A binder for this site on the peptidase C3 domain of the Cosavirus A genome polyprotein has to satisfy several kinds of chemistry at once. A run of glycines offers only backbone to grip, and around it lie a hydrophobic patch, aromatic rings and polar side chains. All structures and outcomes here reflect how a predictive model sees the interface, and none was measured in a laboratory.

Target sequence: SPLMDMEKKIAQNVMPFQIFYNGKRYTQSCLAIGKRVILVNKHAFESVEHKFVVDQKEYTLDQVTAISLDCGSGVTDVCAVCLPPGPDFKSIKKHFLPFNTTMFPGTRLTILSNDHYPMSREGSFLRFEDEVPTNVGNMPFVMLYKSTSYFGMCGSVVCSRFVDGGGIIGMHCAGGGGVSVGTRLTARMI

Starting minibinder, 69 residues: MSEEELEEVKETLREEKEELRRYFREEQGFNEEEVEREVKRNFEGKALIIAKYVFGISEEELKEILKEF

Backbone model:
């Protein structure tokens, strides 16, 4: 189905993120939030050996600074990376929802990806969880949702038009068997 | 666990393993040695998600299933 205006604005900021490991390129998504800052999975950024690519532009680790986003009780699987000077990204910070946003099981979700090309898919909210073990590590401060998933889906942005005001809820980090795990993203963390 | 439930778990795990192979072989263009390395690195963690959140089985039960797999 077509995207709502809020979802389109978020989707414009979802970009390919590429890392290089053992001579192979791994591609996923990341999210620009404003100024020169992107959000990306911590486990993916920690795998960067020398360089990474954001939307066709290459950077090295010594050109950027990164901080892990904190949920109040510890660091999560999302980090904010400040890129070198360049054109500012459009700000989408207003689309992050408050920590206390109520989510009901079955709430329809929109998952926005741009690992190879811009794509959206539907999902269904299951619940929040404090912690989930995954193939990429033990993941704190997460949401579980039903969605098809594939290995390159990390960094995809989970949002919903059906919560109050609509907005960003999380970032995909793992999945299997039709159940996906995403790190929760809240306005407080930003 | 009934034999029927056990076969459903195994089939779901097998499907996940084959999806990992498909992704690395077809989407990333890895050769067979590289594909099997990535499957080995990632399959157990995905199996944990499936065991706990799709079927509600224990990590111990999954461990026994994976020995036969």
């Amino acid at each position: 189905s077509p995207l709502m205006d809020m979802e389109k604005k978020i989707a414009q900021n979802v970009m390919p993120f590429q890392i290089f490991y053992n001579g192979k390129r791994y591609t996923q998504s990341c999210l620009a939030i404003g100024k020169r800052v992107i959000l990306v999975n911590k486990h993916a950024f920690e795998s960067v050996e020398h360089k990474f690519v954001v939307d066709q532009k290459e950077y090295t680790l010594d050109q950027v600074t990164a901080i892990s986003l904190d949920c109040g009780s510890g660091v999560t699987d999302v980090c904010a990376v400040c890129l070198p000077p360049g054109p500012d990204f459009k700000s989408i910070k207003k689309h992050f929802l408050p920590f206390n946003t109520t989510m009901f099981p079955g709430t329809r979700l929109t998952i926005l990806s741009n690992d190879h090309y811009p794509m959206s898919r539907e999902g269904s909210f299951l619940r929040f969880e404090d912690e989930v073990p995954t193939n990429v590590g033990n993941m704190p401060f997460v949401m579980l949702y039903k969605s098809t998933s594939y290995f390159g889906m990390c960094g995809s942005v989970v949002c919903s038009r059906f919560v109050d005001g609509g907005g960003i809820i999380g970032m995909h980090c793992a999945g299997g068997g039709g159940v996906s795990v995403g790190t929760r993203l809240t306005a407080r963390m930003i | 666990m009934s034999e029927e439930e056990l076969e459903e778990v195994k089939e779901t795990l097998r499907e996940e393993k084959e999806e990992l192979r498909r992704y690395f072989r077809e989407e990333q263009g890895f050769n067979e040695e590289e594909v099997e390395r990535e499957v080995k690195r990632n399959f157990e963690g995905k199996a944990l998600i499936i065991a706990k959140y799709v079927f509600g089985i224990s990590e111990e039960e999954l461990k026994e299933i994976l020995k036969e797999f």

The binder's first two helices meet target F151 and the glycines G175 to G177, while the loop between them rests on target K24 and Y26. Each step makes one or more replacements in the current lead, initially this starting design, and is compared with it.

## Step 1: E27D

Q: Binder E27, in helix 1, has no stable contact with the target. What does shortening it to aspartate do?

A: Predicted affinity is about the same, and the current lead stands. D27 also makes no lasting contact, so the acid's length probably matters little.

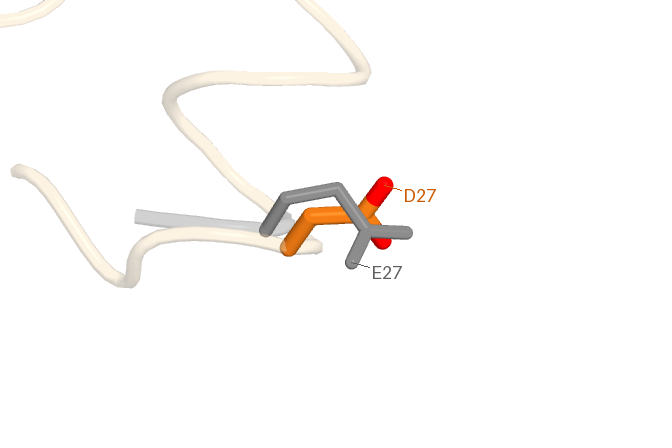
E27D, with the old side chain gray and the new one orange; target residues, blue in close-ups, are too distant to appear. Only one of the repeated predictions is pictured each time, with dashes for its possible hydrogen bonds; the text goes by what most predictions agree on, which may be fewer bonds.

## Step 2: R37K

Q: Binder R37, in helix 2, also lacks a regular partner. How does lysine compare?

A: Expected affinity hardly moves, so R37 stays. K37 keeps the charge without engaging the target. Elsewhere, binder Q28 gains contacts with target K24 to Y26, while binder E16 loses its hydrogen bond to target G177.

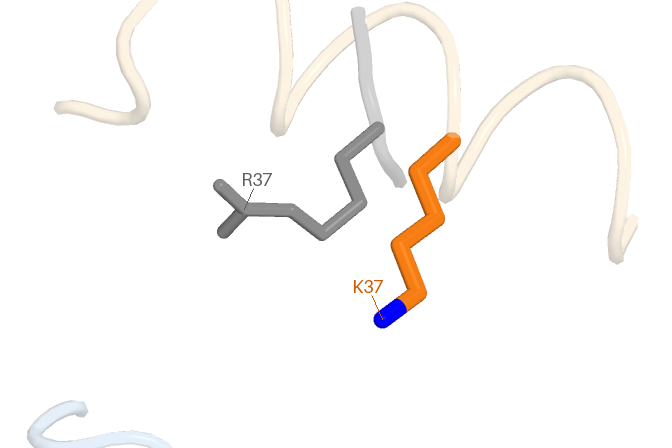
R37K, with no target residue near enough to draw.

## Step 3: F24L

Q: Binder F24, in helix 1, lies against target F151. What happens with leucine?

A: Predicted affinity is probably lower, and F24 is retained. L24 still meets F151, but binder N42 no longer does, which suggests altered packing around the target's ring.

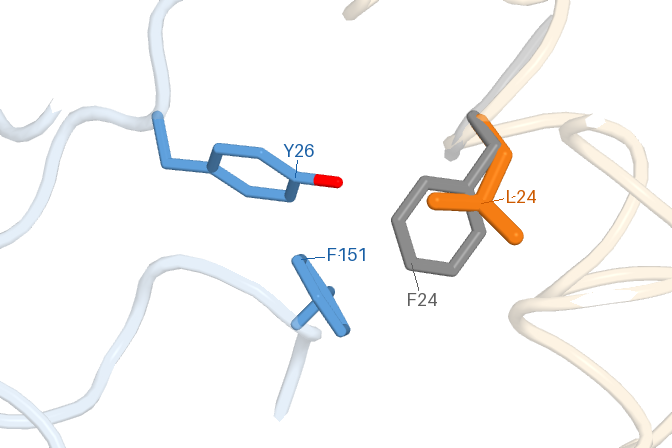
F24L beside target Y26 and F151.

## Step 4: Y23Q/I50H

Q: Binder Y23, in helix 1, touches target F151, and I50, in helix 2, covers target G176 and G177. What follows from Y23Q/I50H?

A: The pair is expected to reduce affinity greatly and is dropped. The binder can no longer be placed reliably. More polar side chains may undermine both packing sites, but their effects cannot be separated.

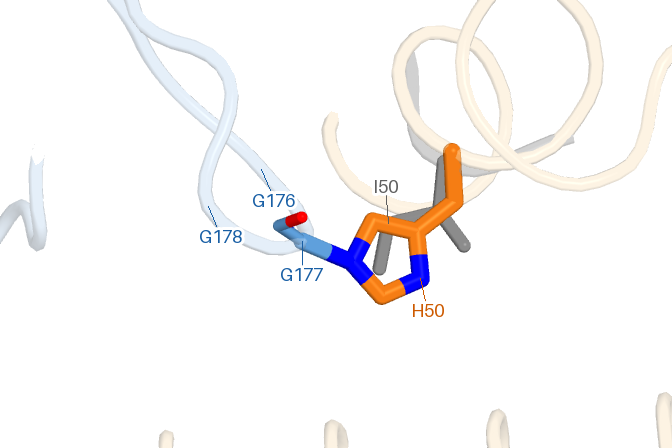
I50H beside target G176, G177 and G178.

## Step 5: F24N

Q: What if binder F24, resting on target F151, becomes asparagine?

A: Predicted affinity is lower, so F24 remains. N24 only grazes F151, binder N42 leaves that ring, and binder F30 leaves target K24 and Y26. Despite some new contacts, the polar amide seems to unsettle neighbouring packing.

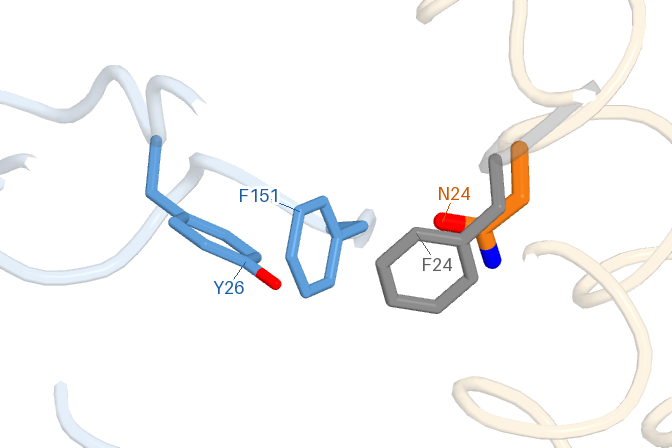
F24N with target Y26 and F151.

## Step 6: E15R/E59Q

Q: Neither binder E15, in helix 1, nor E59, in helix 3, touches the target consistently. What does E15R/E59Q bring?

A: Predicted affinity is higher, and this becomes the current lead. R15 has no stable partner and Q59 merely brushes target P133, so contacts do not explain the gain. A less negative binder may help, though neither replacement can be credited alone.

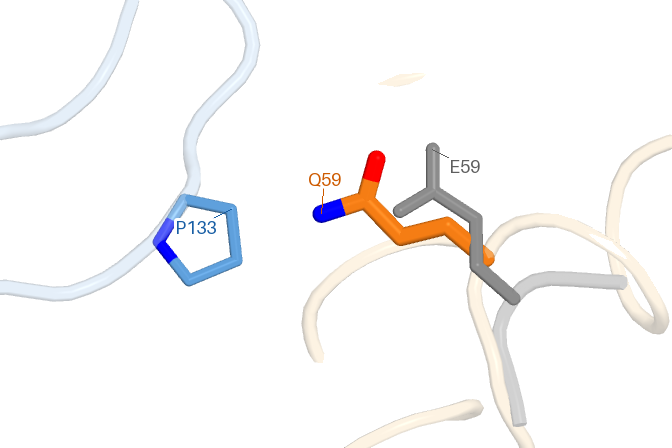
E59Q near target P133.

## Step 7: E44L

Q: Binder E44, in helix 2, has no persistent contact at this stage. How does leucine fare?

A: Modelled affinity is essentially unchanged, and E44 stays. L44 settles against target N135, and binder R37 and R41 gain hydrogen bonds to target N22 and Y21, respectively. Added contacts need not improve a design.

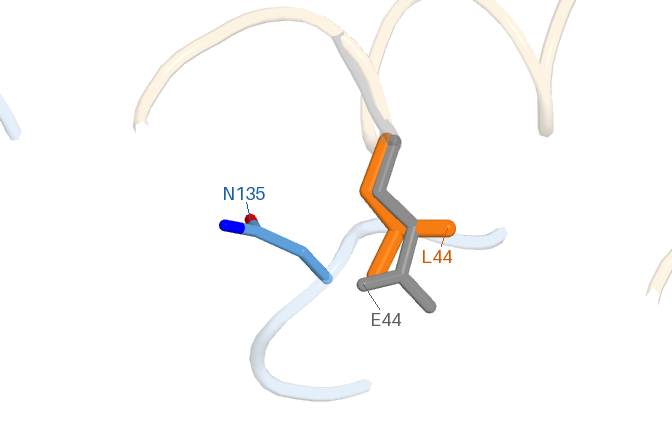
E44L next to target N135.

## Step 8: E38M/Y53L

Q: In helix 2, binder E38 touches and hydrogen-bonds to target Y26, while Y53 lies on target V132, L144 and V179. What comes of E38M/Y53L?

A: Predicted affinity is far lower, and both replacements are discarded. No dependable binding arrangement emerges. Methionine cannot reproduce the acid's hydrogen bond, and leucine may cover the hydrophobic patch poorly; either or both could be responsible.

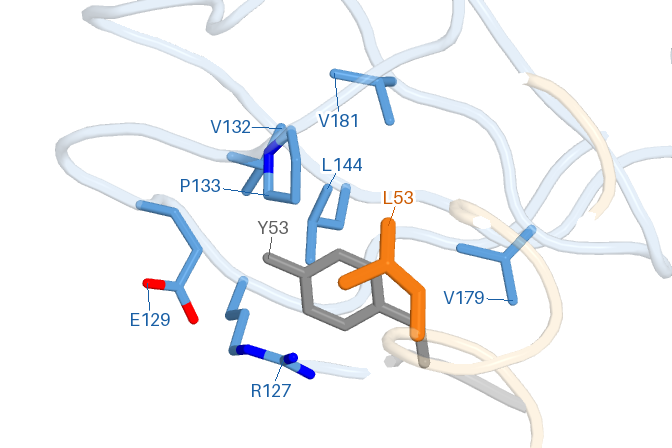
Y53L among target residues including V132, P133, L144 and V179.

## Step 9: F30M/K46Q

Q: Binder F30, in the loop, contacts target K24 and Y26, and K46, in helix 2, hydrogen-bonds to the backbone of target G175. What is the effect of F30M/K46Q?

A: Together they are expected to reduce affinity, and neither is kept. M30 retains both partners, while Q46 only skims target G175 and G176. Trading a rigid ring for a flexible chain may be costly, but this step cannot isolate that.

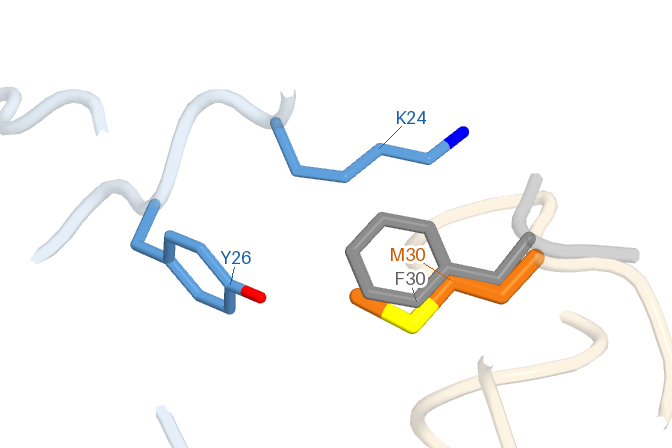
F30M against target K24 and Y26.

## Step 10: F30Y

Q: Binder F30 sits against target K24 and Y26. What does adding a hydroxyl, through F30Y, do?

A: It is expected to enhance affinity, giving a new current lead. Y30 contacts target N22 and K24 and hydrogen-bonds to Y26. Binder Q28 now bonds to target K24 and the R25 backbone, although binder E34 loses its salt bridge to K24 and binder E38 its bond to Y26. Tyrosine plausibly suits this partly polar surface by combining packing with hydrogen bonding.

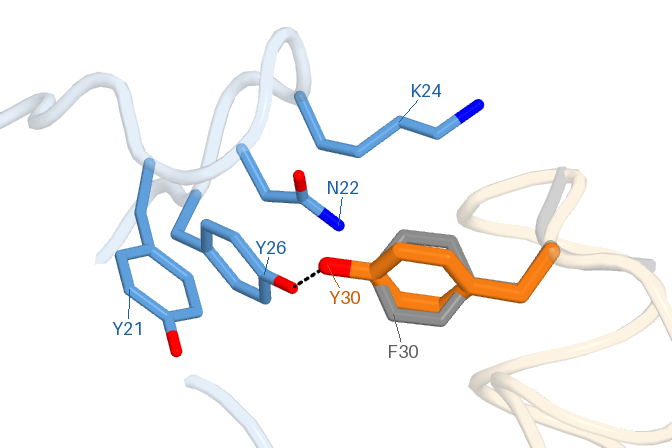
F30Y near target Y21, N22, K24 and Y26, with the old binder overlaid on the new pose.

## Step 11: Y30F/K46T

Q: Binder Y30 engages target N22, K24 and Y26, and binder K46 bonds to the target's G175 backbone. How does Y30F/K46T compare?

A: Predicted affinity is lower, leaving the current lead in place. F30 packs without the hydrogen bond, binder Q28 loses its bonds, and T46 scarcely reaches target G175 and G176. Reversing step 10 probably contributes; threonine's share is unknown.

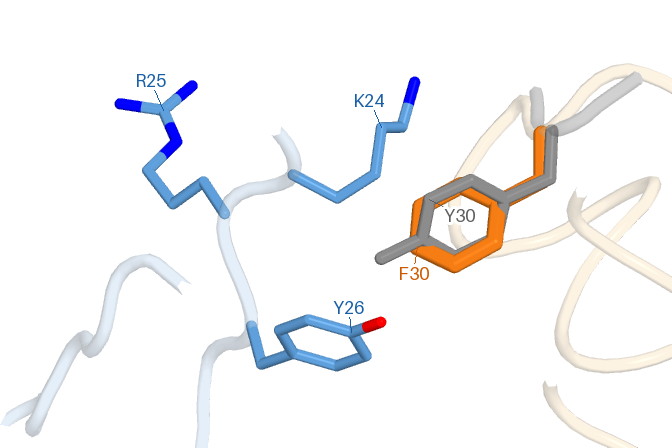
Y30F near target K24, R25 and Y26, with the old binder overlaid on the new pose.

## Step 12: L48Y

Q: Binder L48, in helix 2, leans on target T134 and N135. What happens with tyrosine?

A: This replacement is expected to reduce affinity and is set aside. Y48 keeps only N135, and binder I49 loses contact with target V181. The larger ring may fit this surface less well.

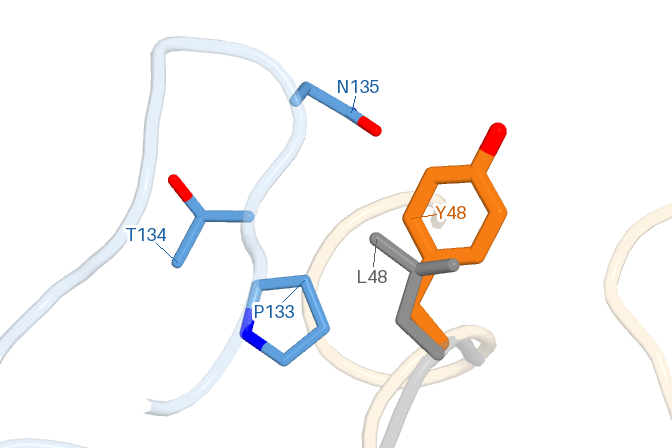
L48Y beside target P133, T134 and N135.

## Step 13: E16S

Q: Binder E16, in helix 1, touches target G176 and hydrogen-bonds to the G177 backbone. What does serine do here?

A: Predicted affinity is much lower, so E16 is kept. S16 makes no stable contact, and binder Q28 also loses its hold on target K24 to Y26. Serine is probably too short to reach the backbone that glutamate's carboxylate engages.

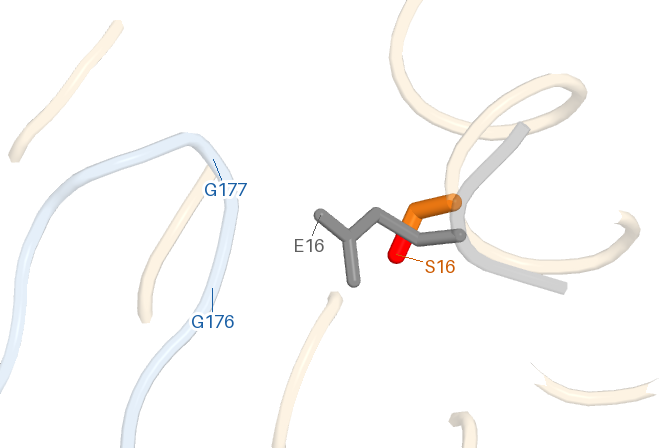
E16S near target G176 and G177.

## Step 14: K46P

Q: Binder K46 hydrogen-bonds to the backbone of target G175. What if proline takes its place in helix 2?

A: Predicted affinity is slightly higher, and K46P joins the current lead. P46 lightly touches target G175 and G176, and binder I49 gains G176, while a few other contacts lapse. The lysine's bond appears dispensable. Proline often bends helices and may adjust the fit, though the contacts give no clear explanation.

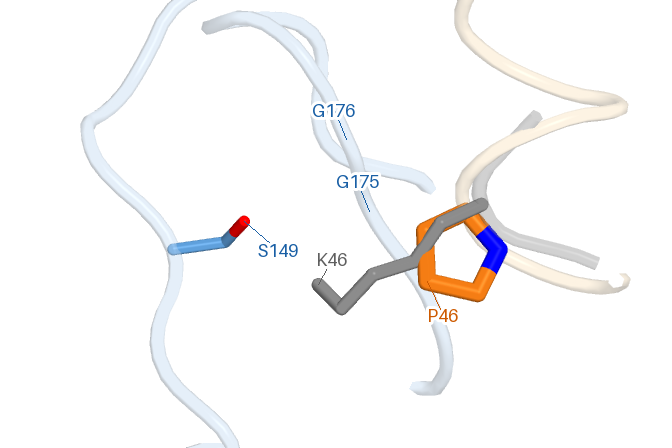
K46P with target S149, G175 and G176.

## Step 15: R41T

Q: Binder R41, in helix 2, just reaches target Y21 and N22. How does threonine fare?

A: Expected affinity stays level, and R41 remains. T41 brushes target N135 instead, apparently exchanging one marginal contact for another.

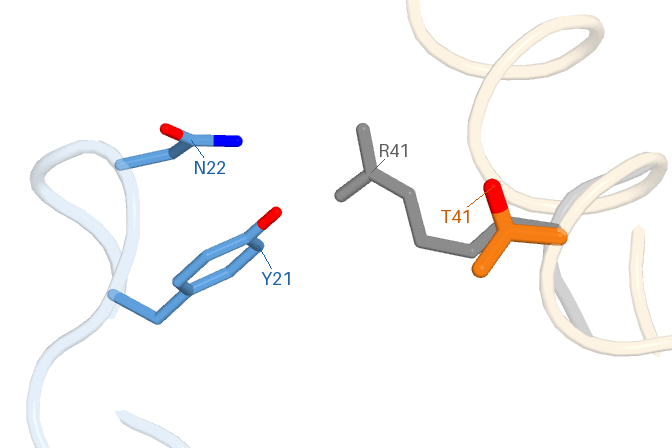
R41T near target Y21 and N22.

## Step 16: Y30F/V54H

Q: Binder Y30 touches target K24 and bonds to Y26, while binder V54, in helix 2, covers target G177 and V179. What results from Y30F/V54H?

A: The combination is expected to reduce affinity and is not adopted. H54 keeps valine's partners and adds hydrogen bonds to the target's G176 and G177 backbone, but the bonds from binder Y30 and Q28 disappear. Losing the hydroxyl probably hurts, leaving histidine's own effect unresolved.

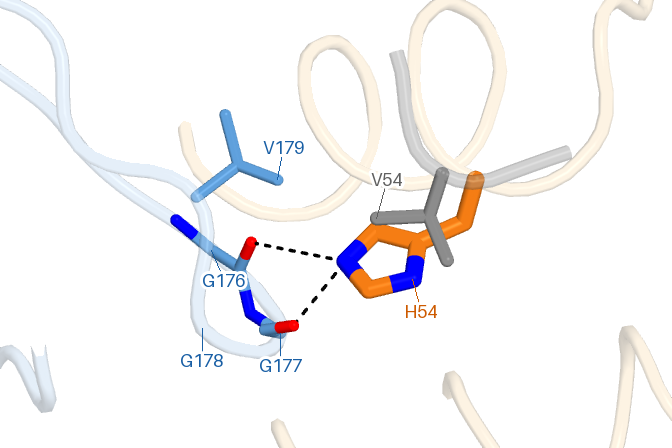
V54H against target G176, G177, G178 and V179.

## Step 17: F24A

Q: Binder F24 still lies on target F151. What does trimming it to alanine do?

A: Predicted affinity is about the same, and the current lead is unchanged. A24 has no lasting contact, while binder E38 gains a bond to target Y26. The ring seems dispensable in this design. Leucine and asparagine may have suffered by disturbing binder N42, though they were tried in an earlier sequence.

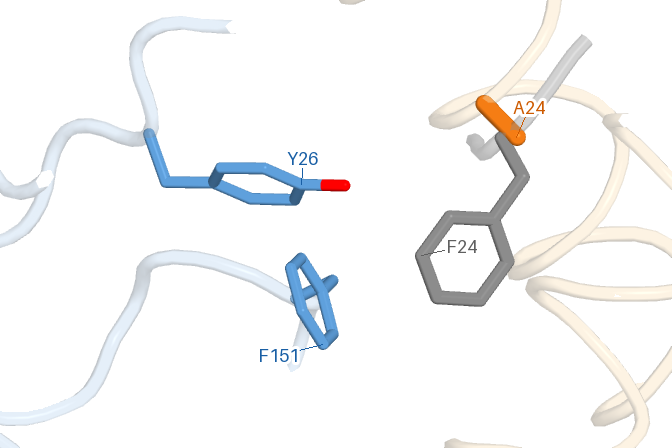
F24A beside target Y26 and F151.

## Step 18: Y30E/E44S

Q: Binder Y30 meets target K24 and Y26, and binder E44 now rests on target N135. What does Y30E/E44S do?

A: Predicted affinity is lower, and neither replacement is carried forward. E30 still touches K24 and bonds to Y26, and S44 bonds to N135, but binder Q28 loses its hydrogen bonds. Tyrosine may support the loop's arrangement better, although E44S could also contribute.

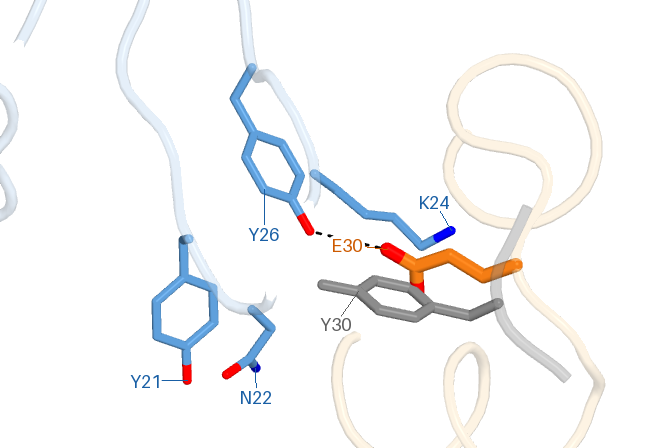
Y30E near target Y21, N22, K24 and Y26.

## What the predictions favor

The best design overall carries E15R/F30Y/K46P/E59Q. Its interface is modelled with confidence, and its predicted affinity is far higher than that of the start.

Final sequence: MSEEELEEVKETLRREKEELRRYFREEQGYNEEEVEREVKRNFEGPALIIAKYVFGISQEELKEILKEF

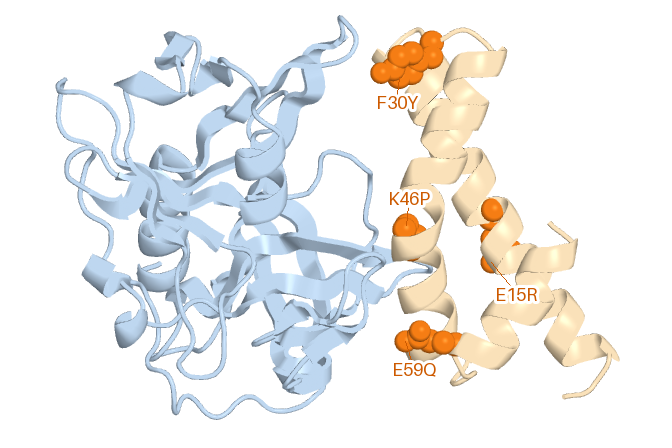
The final complex, with the target pale blue, the binder pale orange and side chains that differ from the start as orange spheres.

The predictions favor glutamate at binder position 16, reaching the target's G177 backbone, and tyrosine at 30, working with binder Q28 along target K24 to Y26. Leucine is preferred to tyrosine at binder 48, proline has a slight edge over lysine at 46, and E15R/E59Q helps as a pair.

Packing supplies much of the rest. Binder I49, I50 and V54 cover the target's glycines with aliphatic side chains, binder Y53 spans target V132, L144 and V179, and binder L20, Y23, F24 and N42 surround target F151. Support for keeping Y23, I50 and Y53 comes only from paired replacements. Binder positions 27, 37, 41 and 44 tolerate the single replacements tried.

On the binder, the predictions argue against shortening E16 to serine, giving up tyrosine at 30, or making Y23Q/I50H or E38M/Y53L. They also disfavor asparagine, and probably leucine, at position 24, even though alanine is tolerated there in the final sequence.